# Substitutions at a nanobody's interface with a Rothia DUF2218 protein

The target is a DUF2218 domain-containing protein from Rothia.

Target sequence: MSDSAYPALETLTARSRALVATDRPARYAKQLASHFGHKILAEEIADGHRLTFNRDGNFGGYADILVQPLDGADRLILHVYAEDAEKRERLEQVVGGHLERFGEKDGLVVTFTPGD

Starting nanobody, numbered sequentially along the chain: QVQLAESGGGLVQAGGSLRLSCAASGRTDGLFSMGWFRQAPGKERDFVAGIQGFDDETYYADSVKGRFTITRDNYKNTLYLQMDSLKPEDTAVYYCKGYQPSDGDYGDEEVWGQGTLVTVSS

Modelled complex:
Amino acid sequence: MSDSAYPALETLTARSRALVATDRPARYAKQLASHFGHKILAEEIADGHRLTFNRDGNFGGYADILVQPLDGADRLILHVYAEDAEKRERLEQVVGGHLERFGEKDGLVVTFTPGD
Amino acid sequence: QVQLAESGGGLVQAGGSLRLSCAASGRTDGLFSMGWFRQAPGKERDFVAGIQGFDDETYYADSVKGRFTITRDNYKNTLYLQMDSLKPEDTAVYYCKGYQPSDGDYGDEEVWGQGTLVTVSS
């Protein structure tokens, strides 16, 4: 359990996940984490980074950017954790939209599936 | 807060070359990725070439691969597009694009130049 001023991950019930098809999961994961790390807290975690979305005390949620093996190859996986569906959906738009823009010429598509 | 200005357009014969420049001014330390787009008359604005700020990786539309080269001079904050083996279908207004952080939001905002006309005659 984290000692942070933000809600524990386990208490956030509005969740979604995206499995992003790319031949370069680590490259895009680093780009996404580096980009947001200029604006918000980005912490290393197992297999990737956790972004903490908070602006002026308004907690928006977490996004995890992970590179994990699946079927013999590393895959780029995004998880969103939020207090409610509106915040979850907002983070999906922000994180997914940025990644799609970064990977436009590779045809990256980010589709979040609610739940875990 | 960032402004982009293109130059170097003009009239050129097919098979010829031009070099476009895009000078960035203002708070250029916030620019991330940059690229060139073009818009032919009556058409949508199309991607031509880009360079990622993260690792300087370059990307090209299939129609210009092998003929166009994008480069960036970080010392001068200037983006270049070297256009060789020009064809009449390359005729368009060429635009420079960048991204900068948006104030008060997690997102980025697009920054565009005013465009420079390239006309390739047959």

Every structure here is a prediction, and every statement about binding is inferred from those structures without measurement.

## The starting contacts of the three CDRs

The first variant, Y106→E in CDR3, is predicted to destabilize the complex. The tyrosine rests against target I40, F53 and R55 and hydrogen-bonds to the backbone of target N54 and R55. With glutamate, the nanobody cannot be placed reliably. A charged side chain is probably a poor replacement for a ring on this partly hydrophobic patch.

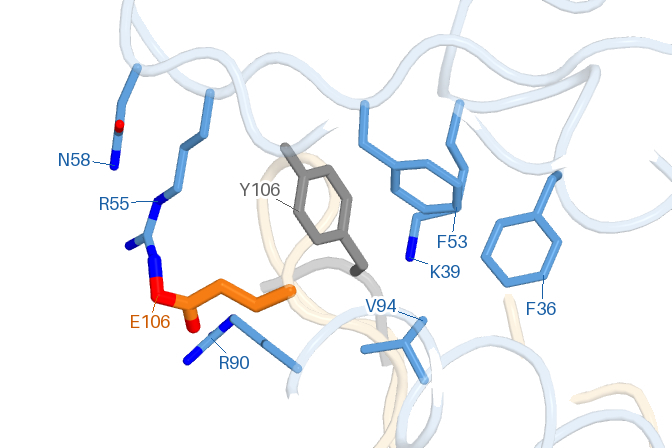
Y106→E near target F36, K39, F53 and R55, with the old side chain in gray, the new one in orange and target residues in blue. Here and below, any dashes link polar atoms that lie close in one sampled model; the text follows the consensus of the predictions, so the two can differ.

With D55→Y/Y59→L in CDR2, predicted affinity falls. Binder D55 forms a salt bridge with target R27, and binder Y59 lies against target K105. The variant's own contacts are uncertain, and although losing the charge pair is a plausible cost, either substitution could be responsible.

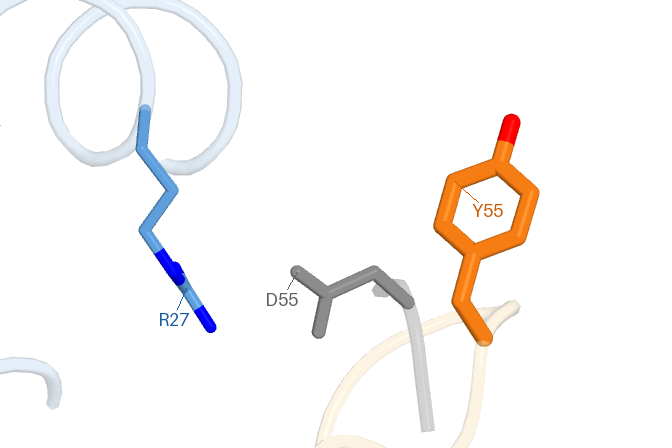
D55→Y beside target R27, with the variant laid onto the earlier design's pose.

F32→V in CDR1 leaves predicted affinity about where it was. The phenylalanine touches target F102, while the valine variant has no dependable binding geometry, so the contacts cannot explain the tolerance. The binder keeps F32.

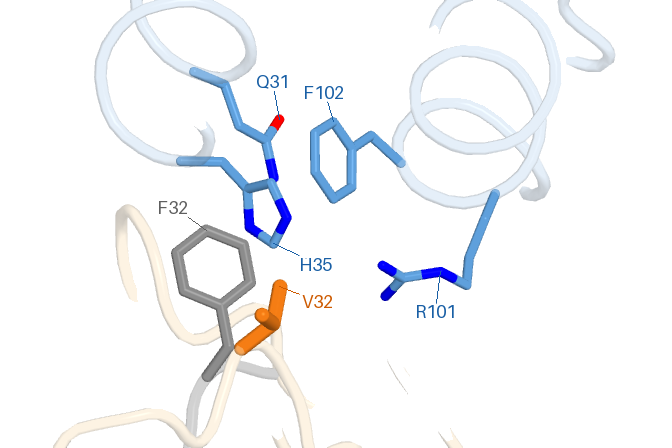
F32→V among target Q31, H35, R101 and F102.

The CDR3 pair G107→Y/D108→T is disfavored by the calculation. The glycine backbone hydrogen-bonds to target K39, and the aspartate pairs with that lysine while hydrogen-bonding to target H35. No clear pose emerges for the variant; added bulk and lost charge are both possible causes.

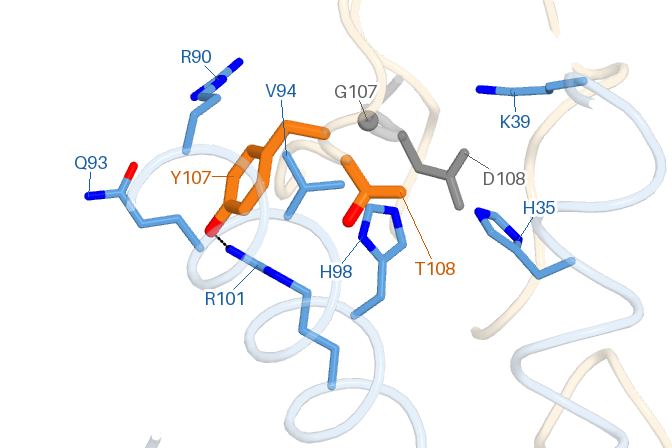
G107→Y/D108→T near target H35, K39, V94 and H98.

E57→S/D105→P is likewise expected to hurt. It removes the salt bridges from binder E57 to target R24 and R27, and from binder D105 to target R90. The resulting pose is uncertain, but these arginines probably prefer acidic partners, and proline may also distort CDR3. The starting sequence remains the best design so far.

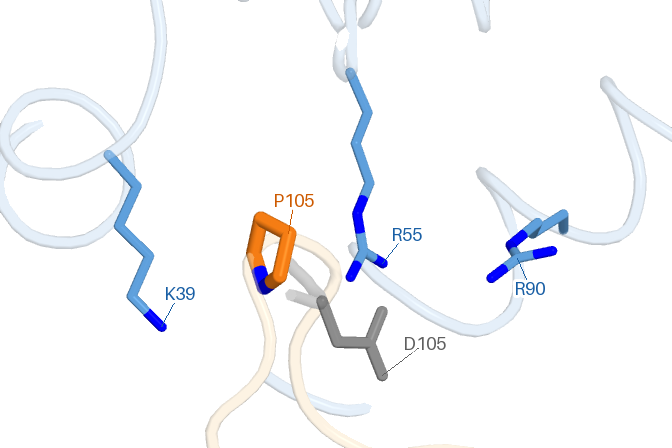
D105→P near target K39, R55 and R90.

## The patch around target F53 and the adjoining helices

Y106→W is predicted to stabilize the complex and is carried forward. Tryptophan gives up the tyrosine's hydrogen bonds and its contact with target I40, and lies against target F53, N54, R55 and V94. Elsewhere, binder F32 gains contact with target H98, and binder D108 loses its salt bridge to target K39. The broader nonpolar surface of the indole seems to outweigh the lost polar bonds.

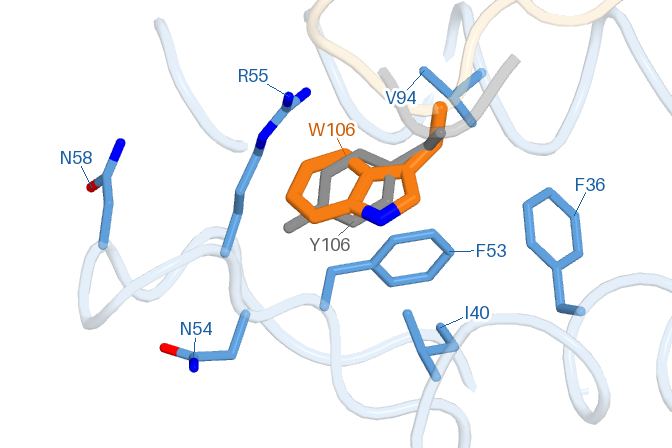
Y106→W beside target I40, F53, N54, R55 and V94.

When Y59→R/P101→M is added, predicted affinity rises sharply, giving a new best design so far. Binder R59 retains the tyrosine's contact with target K105 and adds a salt bridge to target E104. Where the proline only grazes target K39, methionine fits against target H35, F36 and K39. Binder Q52 and T58 also gain hydrogen bonds to the target. Charge pairing and fuller packing could both contribute, and this variant does not separate them.

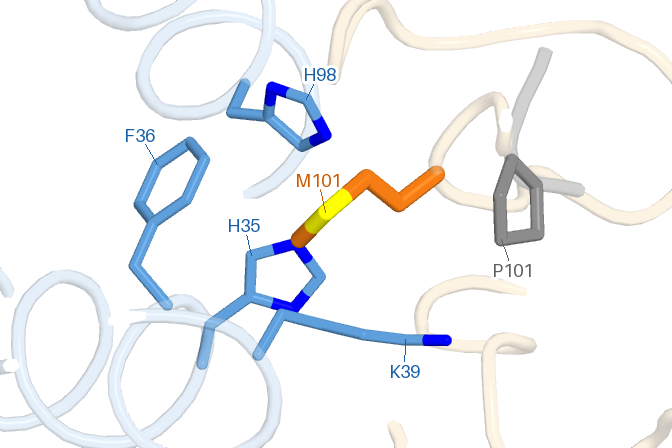
P101→M among target H35, F36, K39 and H98.

F32→W/Y99→D is computed to be unfavorable and is dropped. The tryptophan still touches target H35, R101 and F102 but lacks the phenylalanine's contact with target H98. At binder position 99, a salt bridge to target R101 replaces the ring's packing against it. Binder D108 gains a hydrogen bond to target H98, but binder Q52 loses one and binder D105 stops packing against target R90. A new charge pair apparently does not make up for these losses.

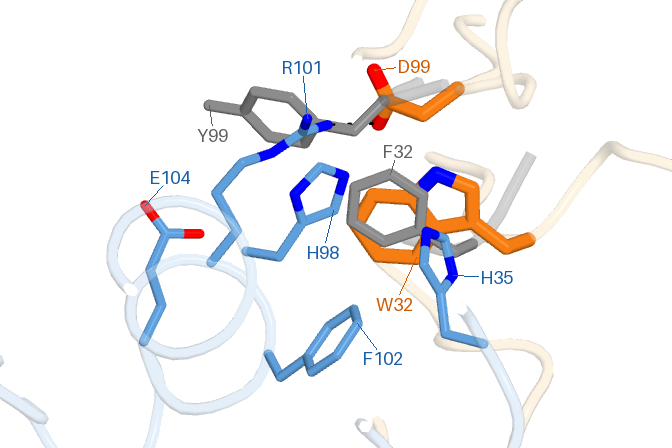
F32→W/Y99→D near target H35, H98, R101 and F102.

## CDR3 beside target R55 and H98

G104→R is favored by the calculation and joins the design. The glycine backbone hydrogen-bonds to target R55, whereas the arginine hardly reaches that residue. Farther away, binder F47 and F54 gain contacts with target K105 and S34, respectively, while binder Q52, E57 and T58 lose contacts and binder R59 approaches the like-charged target R24. These mixed changes offer no clear explanation for the gain.

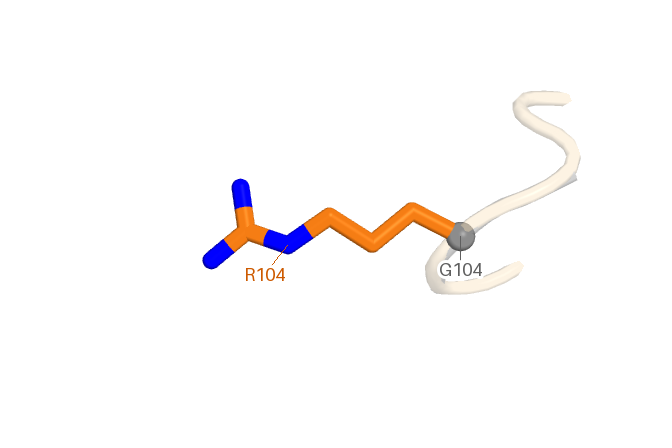
G104→R, with no target residue close enough to be drawn.

At the same position, R104→S is expected neither to help nor to hurt, and the arginine stays. Both side chains make only marginal contact with target R55. This suggests that the preceding gain depends on replacing the flexible glycine more than on adding a positive charge.

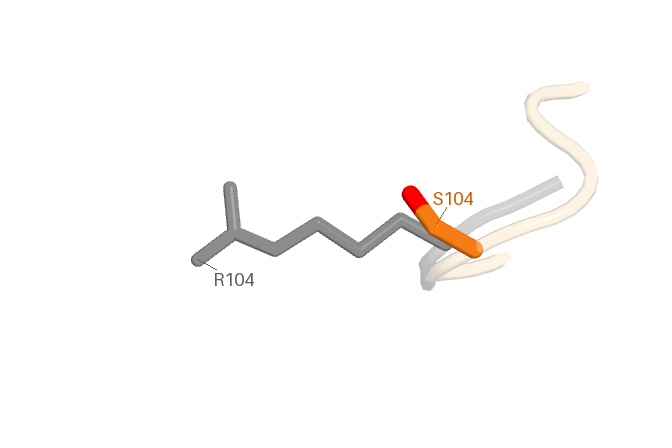
R104→S, with no target residue near enough to appear.

Predicted affinity rises with S33→T/D108→V, and both substitutions are kept. Threonine preserves the serine's hydrogen bond to the backbone of target R101 and also packs against that residue. Valine gives up the salt bridge that the aspartate now makes with target R101, but keeps the packing against target H98 and R101 and extends it to G97. Among other shifts, binder E57 gains a salt bridge to target K105, and binder R59 is no longer close to target R24. A glycine leaves a helix surface open, which may suit a compact nonpolar partner, although neither substitution is tested alone.

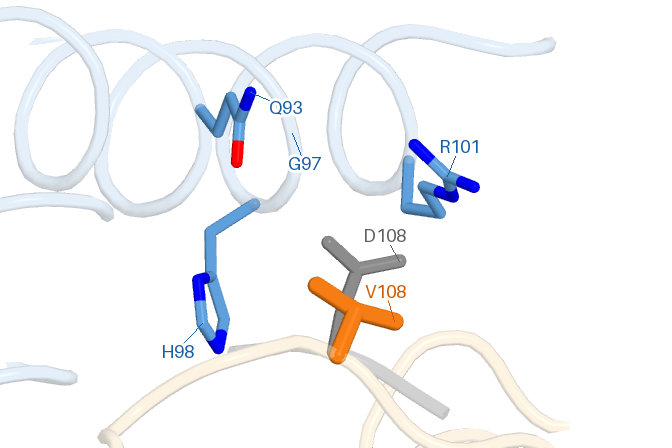
D108→V beside target Q93, G97, H98 and R101.

M101→S is computed to be roughly neutral, so methionine is retained. Serine exchanges packing against target H35, F36, K39 and H98 for hydrogen bonds to the histidines, while binder D105 and W106 lose backbone hydrogen bonds to the target. The site seems to accept either nonpolar contact or a small polar partner.

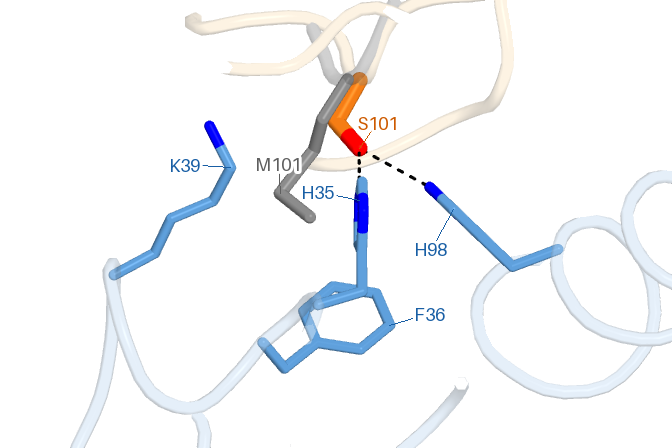
M101→S among target H35, F36, K39 and H98.

## Target E104 and the binder's aromatic side chains

R59→L/G107→F is predicted to destabilize the complex severely. Leucine cannot reproduce the salt bridge from binder R59 to target E104, and phenylalanine adds a ring where glycine only skims target R90, V94 and H98. With no trustworthy pose for the variant, lost charge pairing and crowding both remain possible explanations.

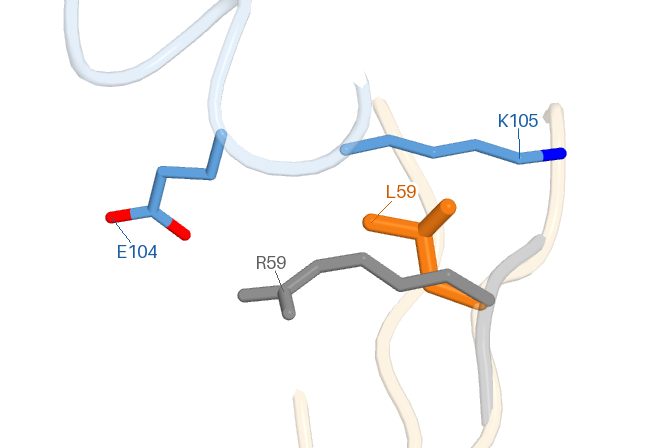
R59→L beside target E104 and K105, with the variant superimposed on the earlier design's pose.

Predicted affinity also falls steeply with W106→N. In the best design so far, the tryptophan spans target I40, F53, N54, R55 and V94, and its backbone hydrogen-bonds to target H98. The variant's placement is unresolved, but asparagine is probably too small and polar to cover this patch, consistent with the earlier glutamate result.

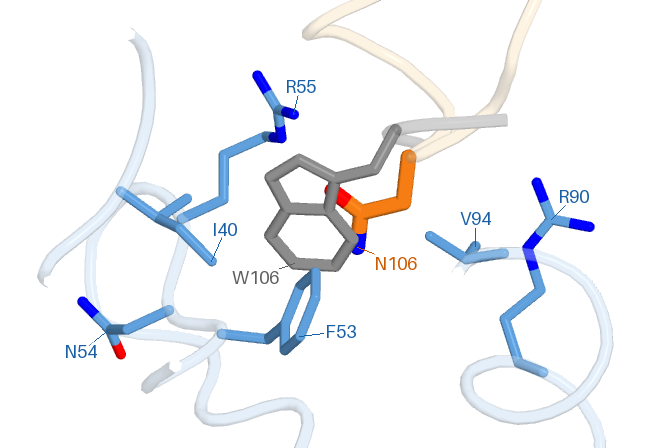
W106→N near target I40, F53, R55 and V94, with the variant laid onto the earlier design's pose.

The calculation disfavors Y99→W. Tyrosine lies against target R101 and E104 and hydrogen-bonds to the glutamate, whereas tryptophan keeps only the arginine contact. Binder T33 also loses its hold on target R101, and binder F54 its contact with target R27. Although binder R59 gains packing against target E104, the larger ring appears to fit this site less well.

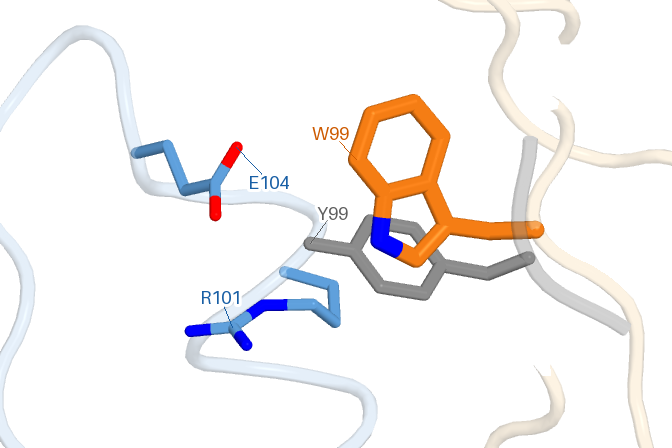
Y99→W beside target R101 and E104.

R104→E/W106→Y makes little difference to predicted affinity and is not adopted. Binder position 104 hydrogen-bonds to target R55 through its backbone with either side chain. Tyrosine keeps the contacts with target I40, F53 and H98 but loses the packing against target N54, R55 and V94. A ring may be sufficient in this context, or glutamate near the basic target R55 may offset a cost of the smaller ring.

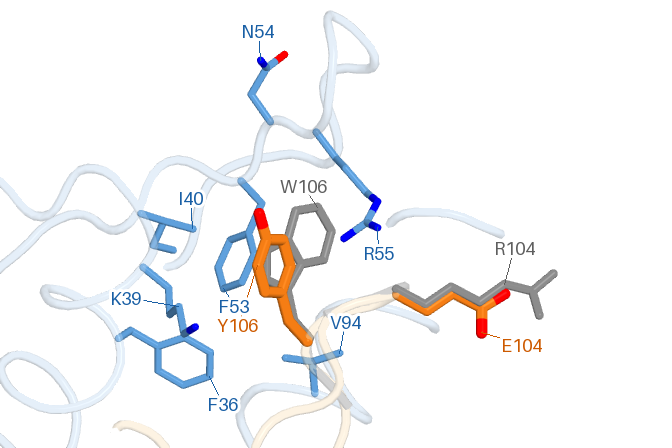
R104→E/W106→Y near target I40, F53, N54, R55 and V94.

F54→R in CDR2 is expected to hurt greatly. The phenylalanine lies along target R27, K30 and Q31, and the variant has no well-defined binding mode. Arginine probably sacrifices the ring's packing while bringing positive charge to an already basic surface.

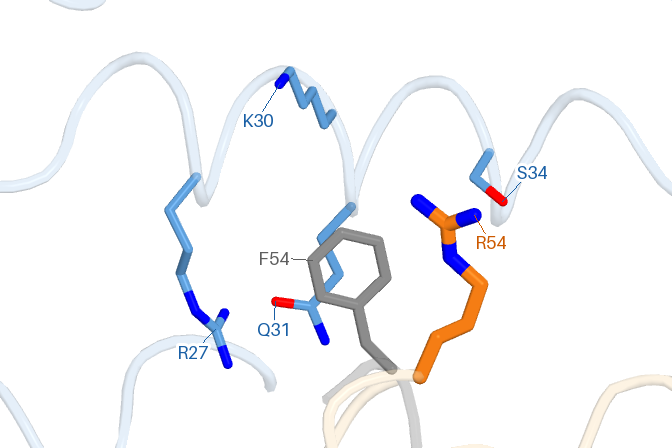
F54→R near target R27, K30, Q31 and S34, with the variant superimposed on the earlier design's pose.

## The interface as a whole

The best design overall carries S33→T/Y59→R/P101→M/G104→R/Y106→W/D108→V, and its predicted affinity is far above that of the starting nanobody. Its interface is modelled with confidence.

Final sequence: QVQLAESGGGLVQAGGSLRLSCAASGRTDGLFTMGWFRQAPGKERDFVAGIQGFDDETRYADSVKGRFTITRDNYKNTLYLQMDSLKPEDTAVYYCKGYQMSDRDWGVEEVWGQGTLVTVSS

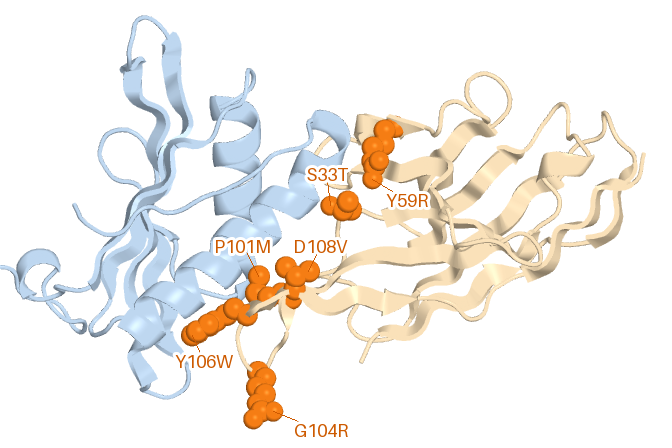
The final complex, with the target in pale blue, the binder in pale orange and the side chains that differ from the start as orange spheres.

The predictions favor a binder that brings aromatic rings and complementary charges to this largely basic surface. Binder position 106 calls for a ring over target I40 and F53, with tryptophan preferred to tyrosine when they alone are compared. Phenylalanine suits binder position 54, along target R27, K30 and Q31, and tyrosine suits position 99, beside target R101 and E104.

Other preferences rest on paired substitutions and are less certain. The calculation favors designs with acidic residues at binder positions 55, 57 and 105, facing target arginines, and with arginine at binder position 59, opposite target E104. Compact side chains at binder positions 33 and 108, threonine and valine, fit beside target R101.

Binder position 101 accepts methionine or serine, and position 104 tolerates several replacements for glycine. The predictions argue against nonaromatic polar residues at binder position 106, positive charge at 54 and tryptophan at 99. Leucine at 59 and large rings at 107 also deserve caution, since each appears only in disfavored pairs.